# Side-chain swaps in a minibinder against a Nitrospira steroid isomerase

The binder covered a patch of the putative steroid delta-isomerase from Nitrospira made of a proline-rich loop, the helix that follows it, and a second helix near the C-terminus. Much of this surface is nonpolar, with a few charged and amide side chains among the hydrophobic ones.

Target sequence: MTSENIPTVVAGYFTAIGEKDPDAWVACFAEQGTSYEPGAPAPLRGHVVLRQFLVEVLGAFEKIAMTQDHVFQSGNRVAVKFTGRGTGKNGRQVLFEGIDVFEINQAGKIQTMWGYWNPAALMAQLQA

Starting design, an 84-residue helical minibinder: GEEEKARAADRYLEFYRGRIEELFQGFLGPNARMTPDETRLLRRIVMENADALRALEDPEDRLAFIFILLFRHIRLVMEARARQ

Co-folded model of the target and the binder:
Amino acid sequence: MTSENIPTVVAGYFTAIGEKDPDAWVACFAEQGTSYEPGAPAPLRGHVVLRQFLVEVLGAFEKIAMTQDHVFQSGNRVAVKFTGRGTGKNGRQVLFEGIDVFEINQAGKIQTMWGYWNPAALMAQLQA
Amino acid sequence: GEEEKARAADRYLEFYRGRIEELFQGFLGPNARMTPDETRLLRRIVMENADALRALEDPEDRLAFIFILLFRHIRLVMEARARQ
């Protein structure tokens, strides 16, 4: 199955990660935009919390690049299978993958995101 | 000052003690325990973010923020233990 066109805001979400730009990343979200991340005890809501989340993720990497392998869209929902490749602070190369599902609001911003990935597996690679 | 931030950090860490233990053991093993140095590191991370935590009025937002800080802590613990 070939990838469909990716919505601009979803493409921006992944580009901001690769450019290590937390401000551009949170700008993709509605002001009260919400992300559900694996293992989190509460949703990540609003730009302050969301920004901190990306800062902590990026803190593990010297470099990170995101590839959108498959994109599926139905109405205002977008599902993306992604691959992340990165270099940890100690020079270790890592490869991780997952699925992000996005709900886009009428202003073209991410209202809700559900992440499906394995943080423990990623951390284990960064330490190996 | 620093003493007030330390007391706030201690209150957050005590309030979330069970969740902190669960998360730590999920990454480091079911019998894993923090060393005193690792406990001091976590306390310092929370102290450094005390103003941001106080500014989050909703308890669920504070919980999410503390969880994010725990990720940093666990990453640093795993890195330090791998060097030993």

Every structure and outcome here was computed rather than measured, so effects on binding are plausible predictions at best.

## M78F

Swapping M78, on the binder's third helix, for phenylalanine ranked far worse than the start. The methionine had rested against target M123 and Q127, and the mutant could not be placed on the target with confidence. A rigid ring may fit poorly where a flexible chain could adapt.

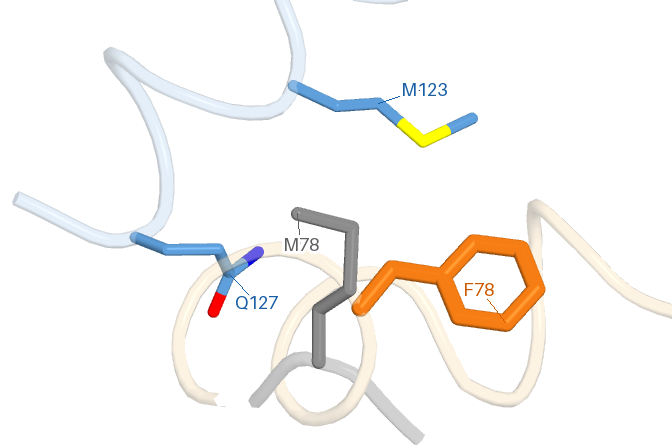
M78F laid onto the earlier pose near target M123 and Q127, with the old side chain gray, the new one orange and target residues blue. In every panel, a dashed line is a polar contact in that particular model; the text goes by what most predictions agree on, which may be fewer bonds.

## I68T

The I68T mutant also ranked far below the start. From the middle of helix 3, isoleucine had touched target V49, Q52, F53 and E56, but threonine left no reliable binding pose. It kept a β-branch, which helices disfavor, and probably brought a hydroxyl into a mostly nonpolar contact.

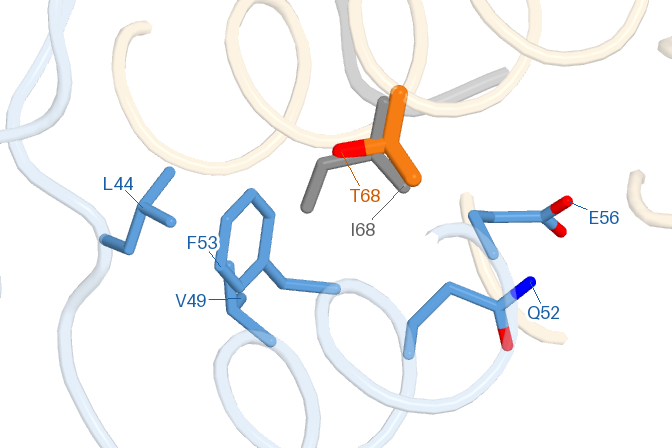
I68T laid onto the earlier pose beside target L44, V49, Q52, F53 and E56.

## L23V

L23V, in helix 1, ranked better and became the running best. Leucine had made no consistent contact with the target, whereas valine met P41 in the target loop. Binder F71 also gained contacts with target V57 and W117, suggesting that the shorter side chain let the helices settle differently on the surface.

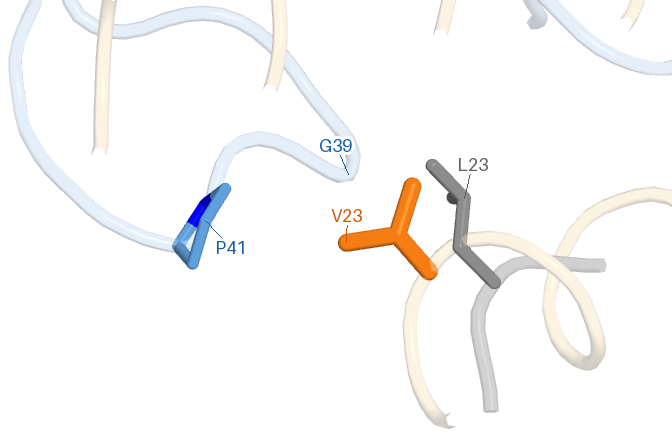
L23V with target G39 and P41.

## V23F

Phenylalanine at the same position ranked far worse than the running best. Valine had sat against target P41, and with the ring in its place the modelled complex became uncertain. The order of valine, then leucine, then phenylalanine suggested limited room beside the loop.

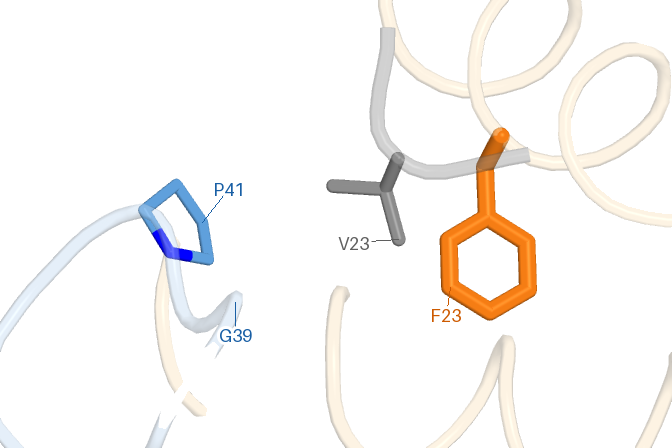
V23F with target G39 and P41.

## I74L

The helix 3 swap I74L ranked worse. Both isomers touched target M123, and the only contact lost was between binder F71 and target W117. So small a difference did not clearly explain the drop.

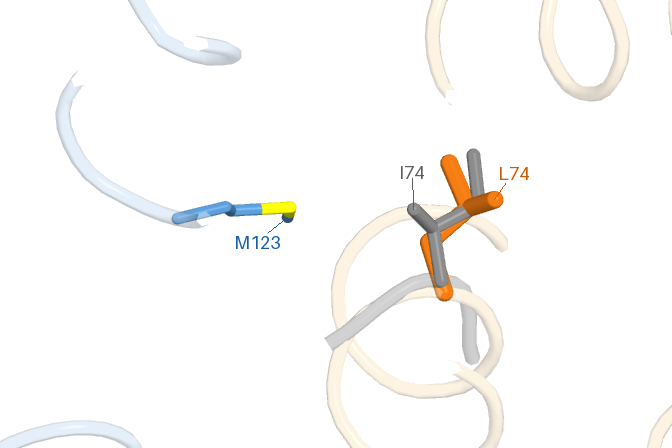
I74L beside target M123.

## F27V

A worse rank followed F27V, in helix 1. The ring had covered target P119, A120 and M123, while valine only grazed the latter two, and binder F71 lost target V57 and W117. Valine was probably too short to span this nonpolar patch.

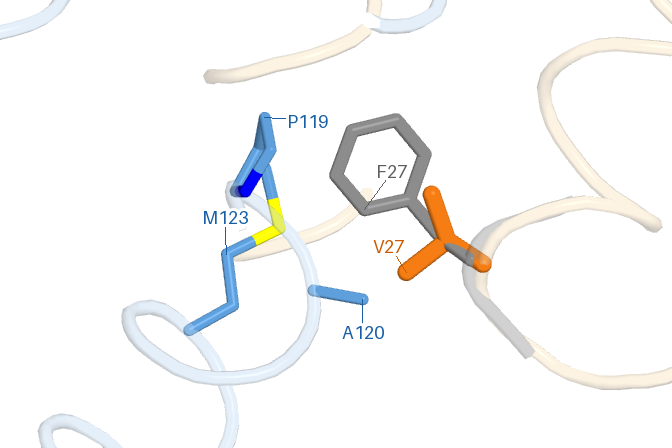
F27V with target P119, A120 and M123.

## E60V

E60V, near the start of helix 3, ranked far worse. Glutamate had only brushed target A42 and P43, yet the mutant had no dependable placement. Those slight contacts did not explain the result, though an acidic residue can stabilize a helix's first turn in a way valine cannot.

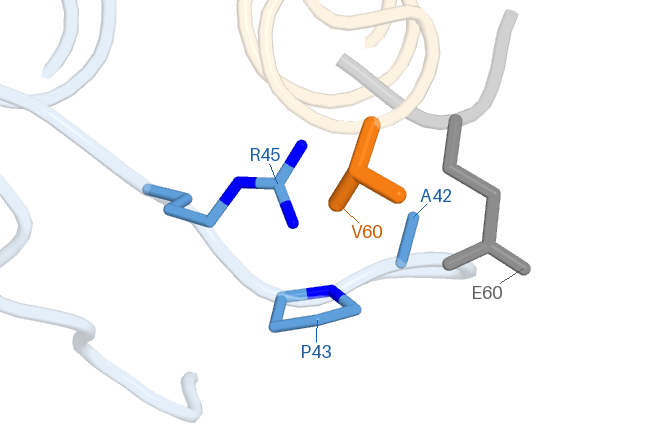
E60V laid onto the earlier pose near target A42, P43 and R45.

## E57D

Shortening a binder loop residue with E57D left the rank about the same, and the swap was not kept. Neither side chain engaged the target consistently, and the negative charge was preserved.

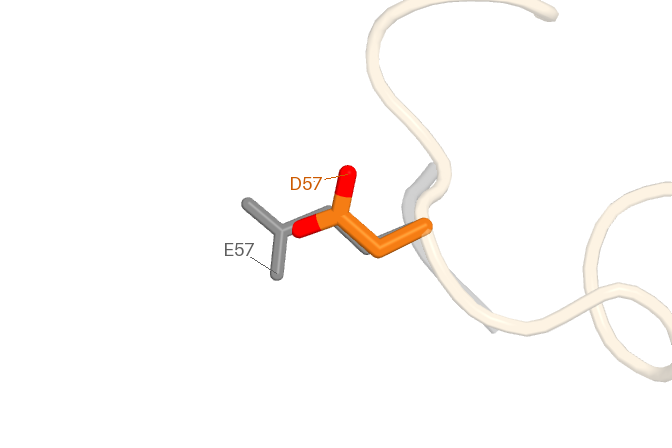
E57D, with no target residue close enough to be drawn.

## N49S

The N49S mutant, in binder helix 2, roughly tied with the running best and was set aside. Asparagine had made a glancing contact with target Q52, and serine made no lasting one. Binder F71 again lost target W117, this time without evident cost, which argued against that contact being decisive.

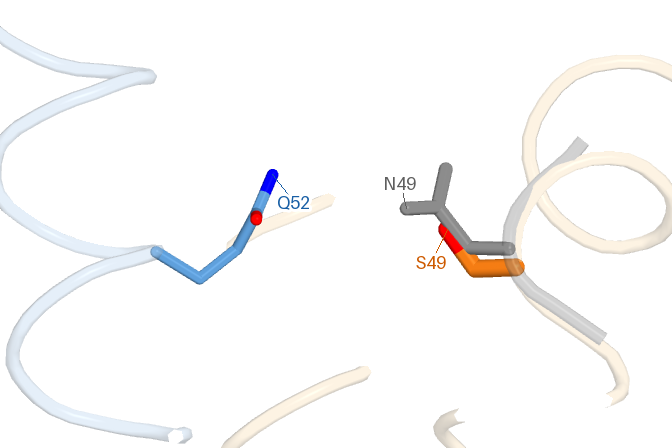
N49S near target Q52.

## F65D

With F65D in helix 3, the design ranked far worse. The ring had lain against target V49 and Q52, and aspartate gave no trustworthy pose. A short, charged side chain probably removed nonpolar packing while being costly to shield from water.

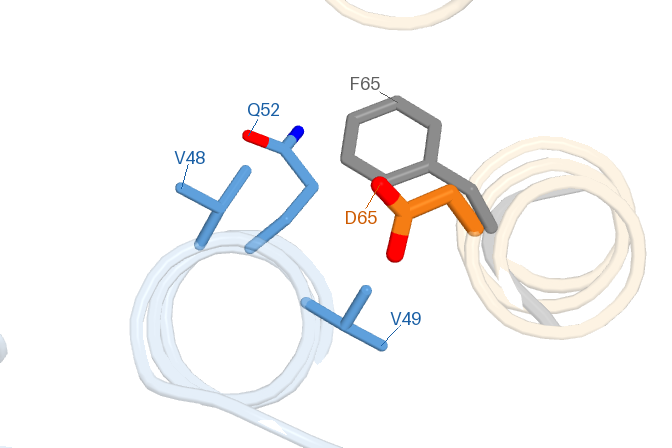
F65D laid onto the earlier pose beside target V48, V49 and Q52.

## F67I

F67I, also in helix 3, ranked far worse. Phenylalanine had stretched along target G39, A40 and P41, whereas the mutant's position on the target was unresolved. Hydrophobicity alone seemed insufficient, perhaps because a flat ring can lie against backbone and proline in a way a shorter, branched chain cannot.

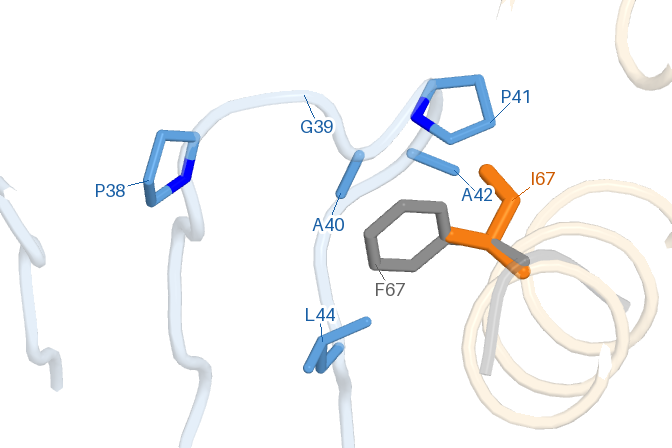
F67I laid onto the earlier pose near target P38, G39, A40, P41, A42 and L44.

## F65V

Valine in place of F65 ranked worse, though less severely than aspartate had. It kept target V49 but lost Q52. Binder I68 also lost target L44 and V49, and binder F71 lost target W117, while binder E60 gained target A42 and P43. A small nonpolar residue apparently did only part of the ring's job.

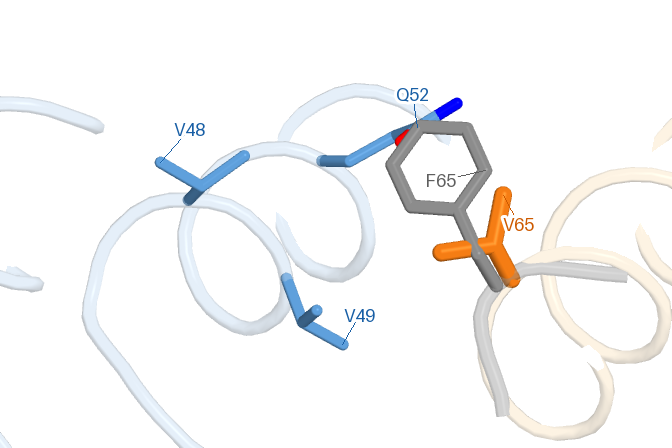
F65V with target V48, V49 and Q52.

## F71L

The F71L mutant ranked better and became the running best, carrying L23V with it. On helix 3, phenylalanine had touched target V57, W117 and M123. Leucine kept M123 and exchanged the other two for target F53, while binder F65 lost target V49. The gain may have reflected a more comfortable fit, since the contacts did not become more extensive.

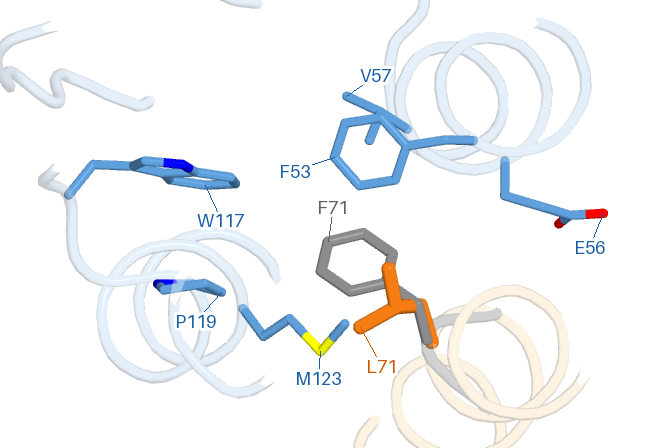
F71L among target F53, E56, V57, W117, P119 and M123.

## E79Q

E79Q, toward the end of helix 3, made no appreciable difference to the rank and was not carried forward. E79 had rested against target Q127 and formed a backbone hydrogen bond with it, whereas glutamine hardly reached it. This peripheral interaction appeared dispensable.

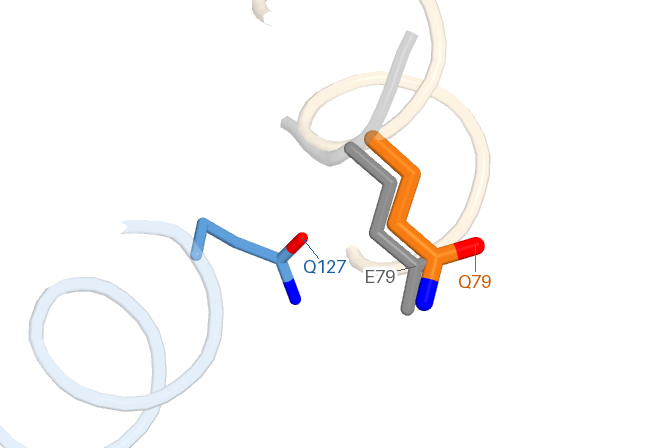
E79Q beside target Q127.

## F27Y

Tyrosine in place of F27 ranked about level with the running best, so phenylalanine stayed. Both rings covered target P119, A120 and M123. Taken with F27V, this suggested that the ring's reach mattered and that an added hydroxyl was tolerated.

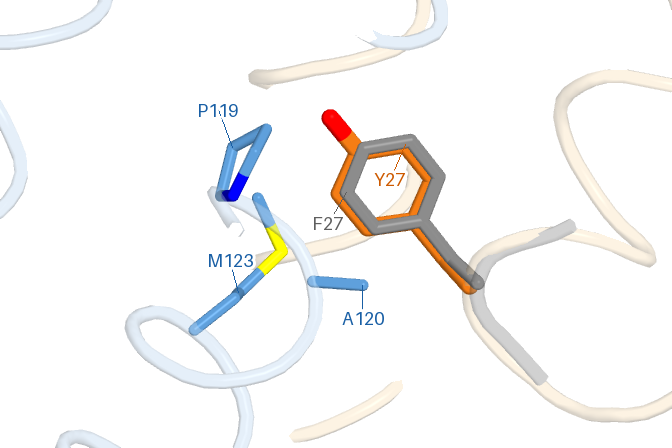
F27Y with target P119, A120 and M123.

## I68A

I68A ranked better and joined L23V and F71L in the running best. Alanine kept target Q52 and F53 but gave up V49 and E56. Around it, binder L56 and F65 gained target V48, and binder F67 gained target F53.

A small residue that favors helices may have let its neighbors draw closer to the target. Threonine, with its branch and hydroxyl, would not have offered the same advantages, although it had been tried before the other two swaps were present.

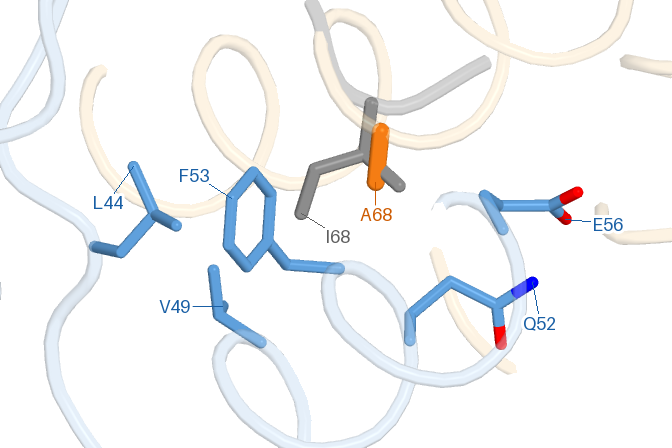
I68A with target L44, V49, Q52, F53 and E56.

## F67R

Swapping F67 for arginine ranked worse. Arginine kept target A40 and P41 and hydrogen-bonded to the backbone of P38, but lost the ring's contacts with G39 and F53. Elsewhere, binder I74 lost target M123, while binder E60 and L71 gained target A42 and E56, respectively. A long chain with a flat end may have imitated the ring better than isoleucine had in an earlier background, yet it did not bridge the target's loop and helix.

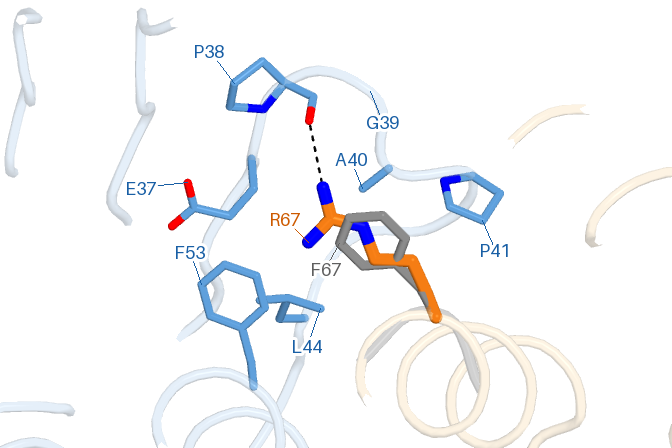
F67R with target E37, P38, G39, A40, P41, L44 and F53.

## N31D

The rank was essentially unchanged by N31D, and the running best stood. This binder loop position had no persistent contact with the target as either asparagine or aspartate, so the added charge probably had little to act on.

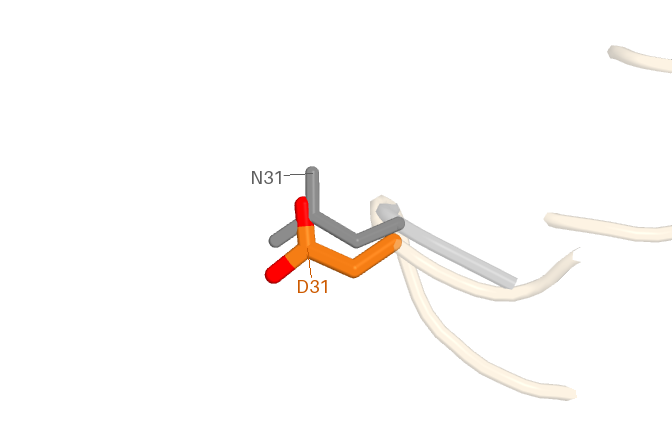
N31D, with no target residue near enough to be drawn.

## The design with L23V, I68A and F71L

The overall best carried these three swaps, each to a smaller nonpolar side chain. It ranked far better than the start, and its interface was predicted with confidence.

Final sequence: GEEEKARAADRYLEFYRGRIEEVFQGFLGPNARMTPDETRLLRRIVMENADALRALEDPEDRLAFIFALLLRHIRLVMEARARQ

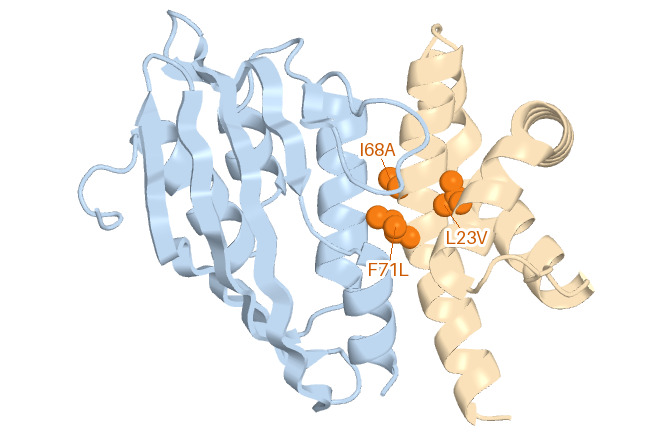
The whole final complex, with the target pale blue, the binder pale orange and the side chains changed by L23V, I68A and F71L as orange spheres.

## What this target wants from a binder

The predictions favored a largely nonpolar face on helix 3, supported by helix 1. Aromatic rings were preferred at three binder positions: F67 between the target's G39–P41 loop and F53, F65 against target V48 and Q52, and phenylalanine or tyrosine at 27 over target P119, A120 and M123. Beside those rings, smaller nonpolar residues did best, with binder V23 at target P41 and binder A68 and L71 at target F53. Binder I74 and M78, both against target M123, each outranked the one alternative tried.

Polar contacts bordered this modelled core. Binder D58 and D61 formed salt bridges with target R45, binder R72 paired with target E56, and binder R19 hydrogen-bonded to the backbone of target P41. None of these was swapped, so their contributions remained untested.

The predictions disfavored rings at binder positions 23 and 78, loss of the rings at 27, 65 and 67, threonine at 68, and valine in place of E60. Conservative swaps at 31, 49, 57 and 79 mattered little. Overall, predicted binding was best when rings covered the target's nonpolar patches and the side chains next to them stayed small and nonpolar.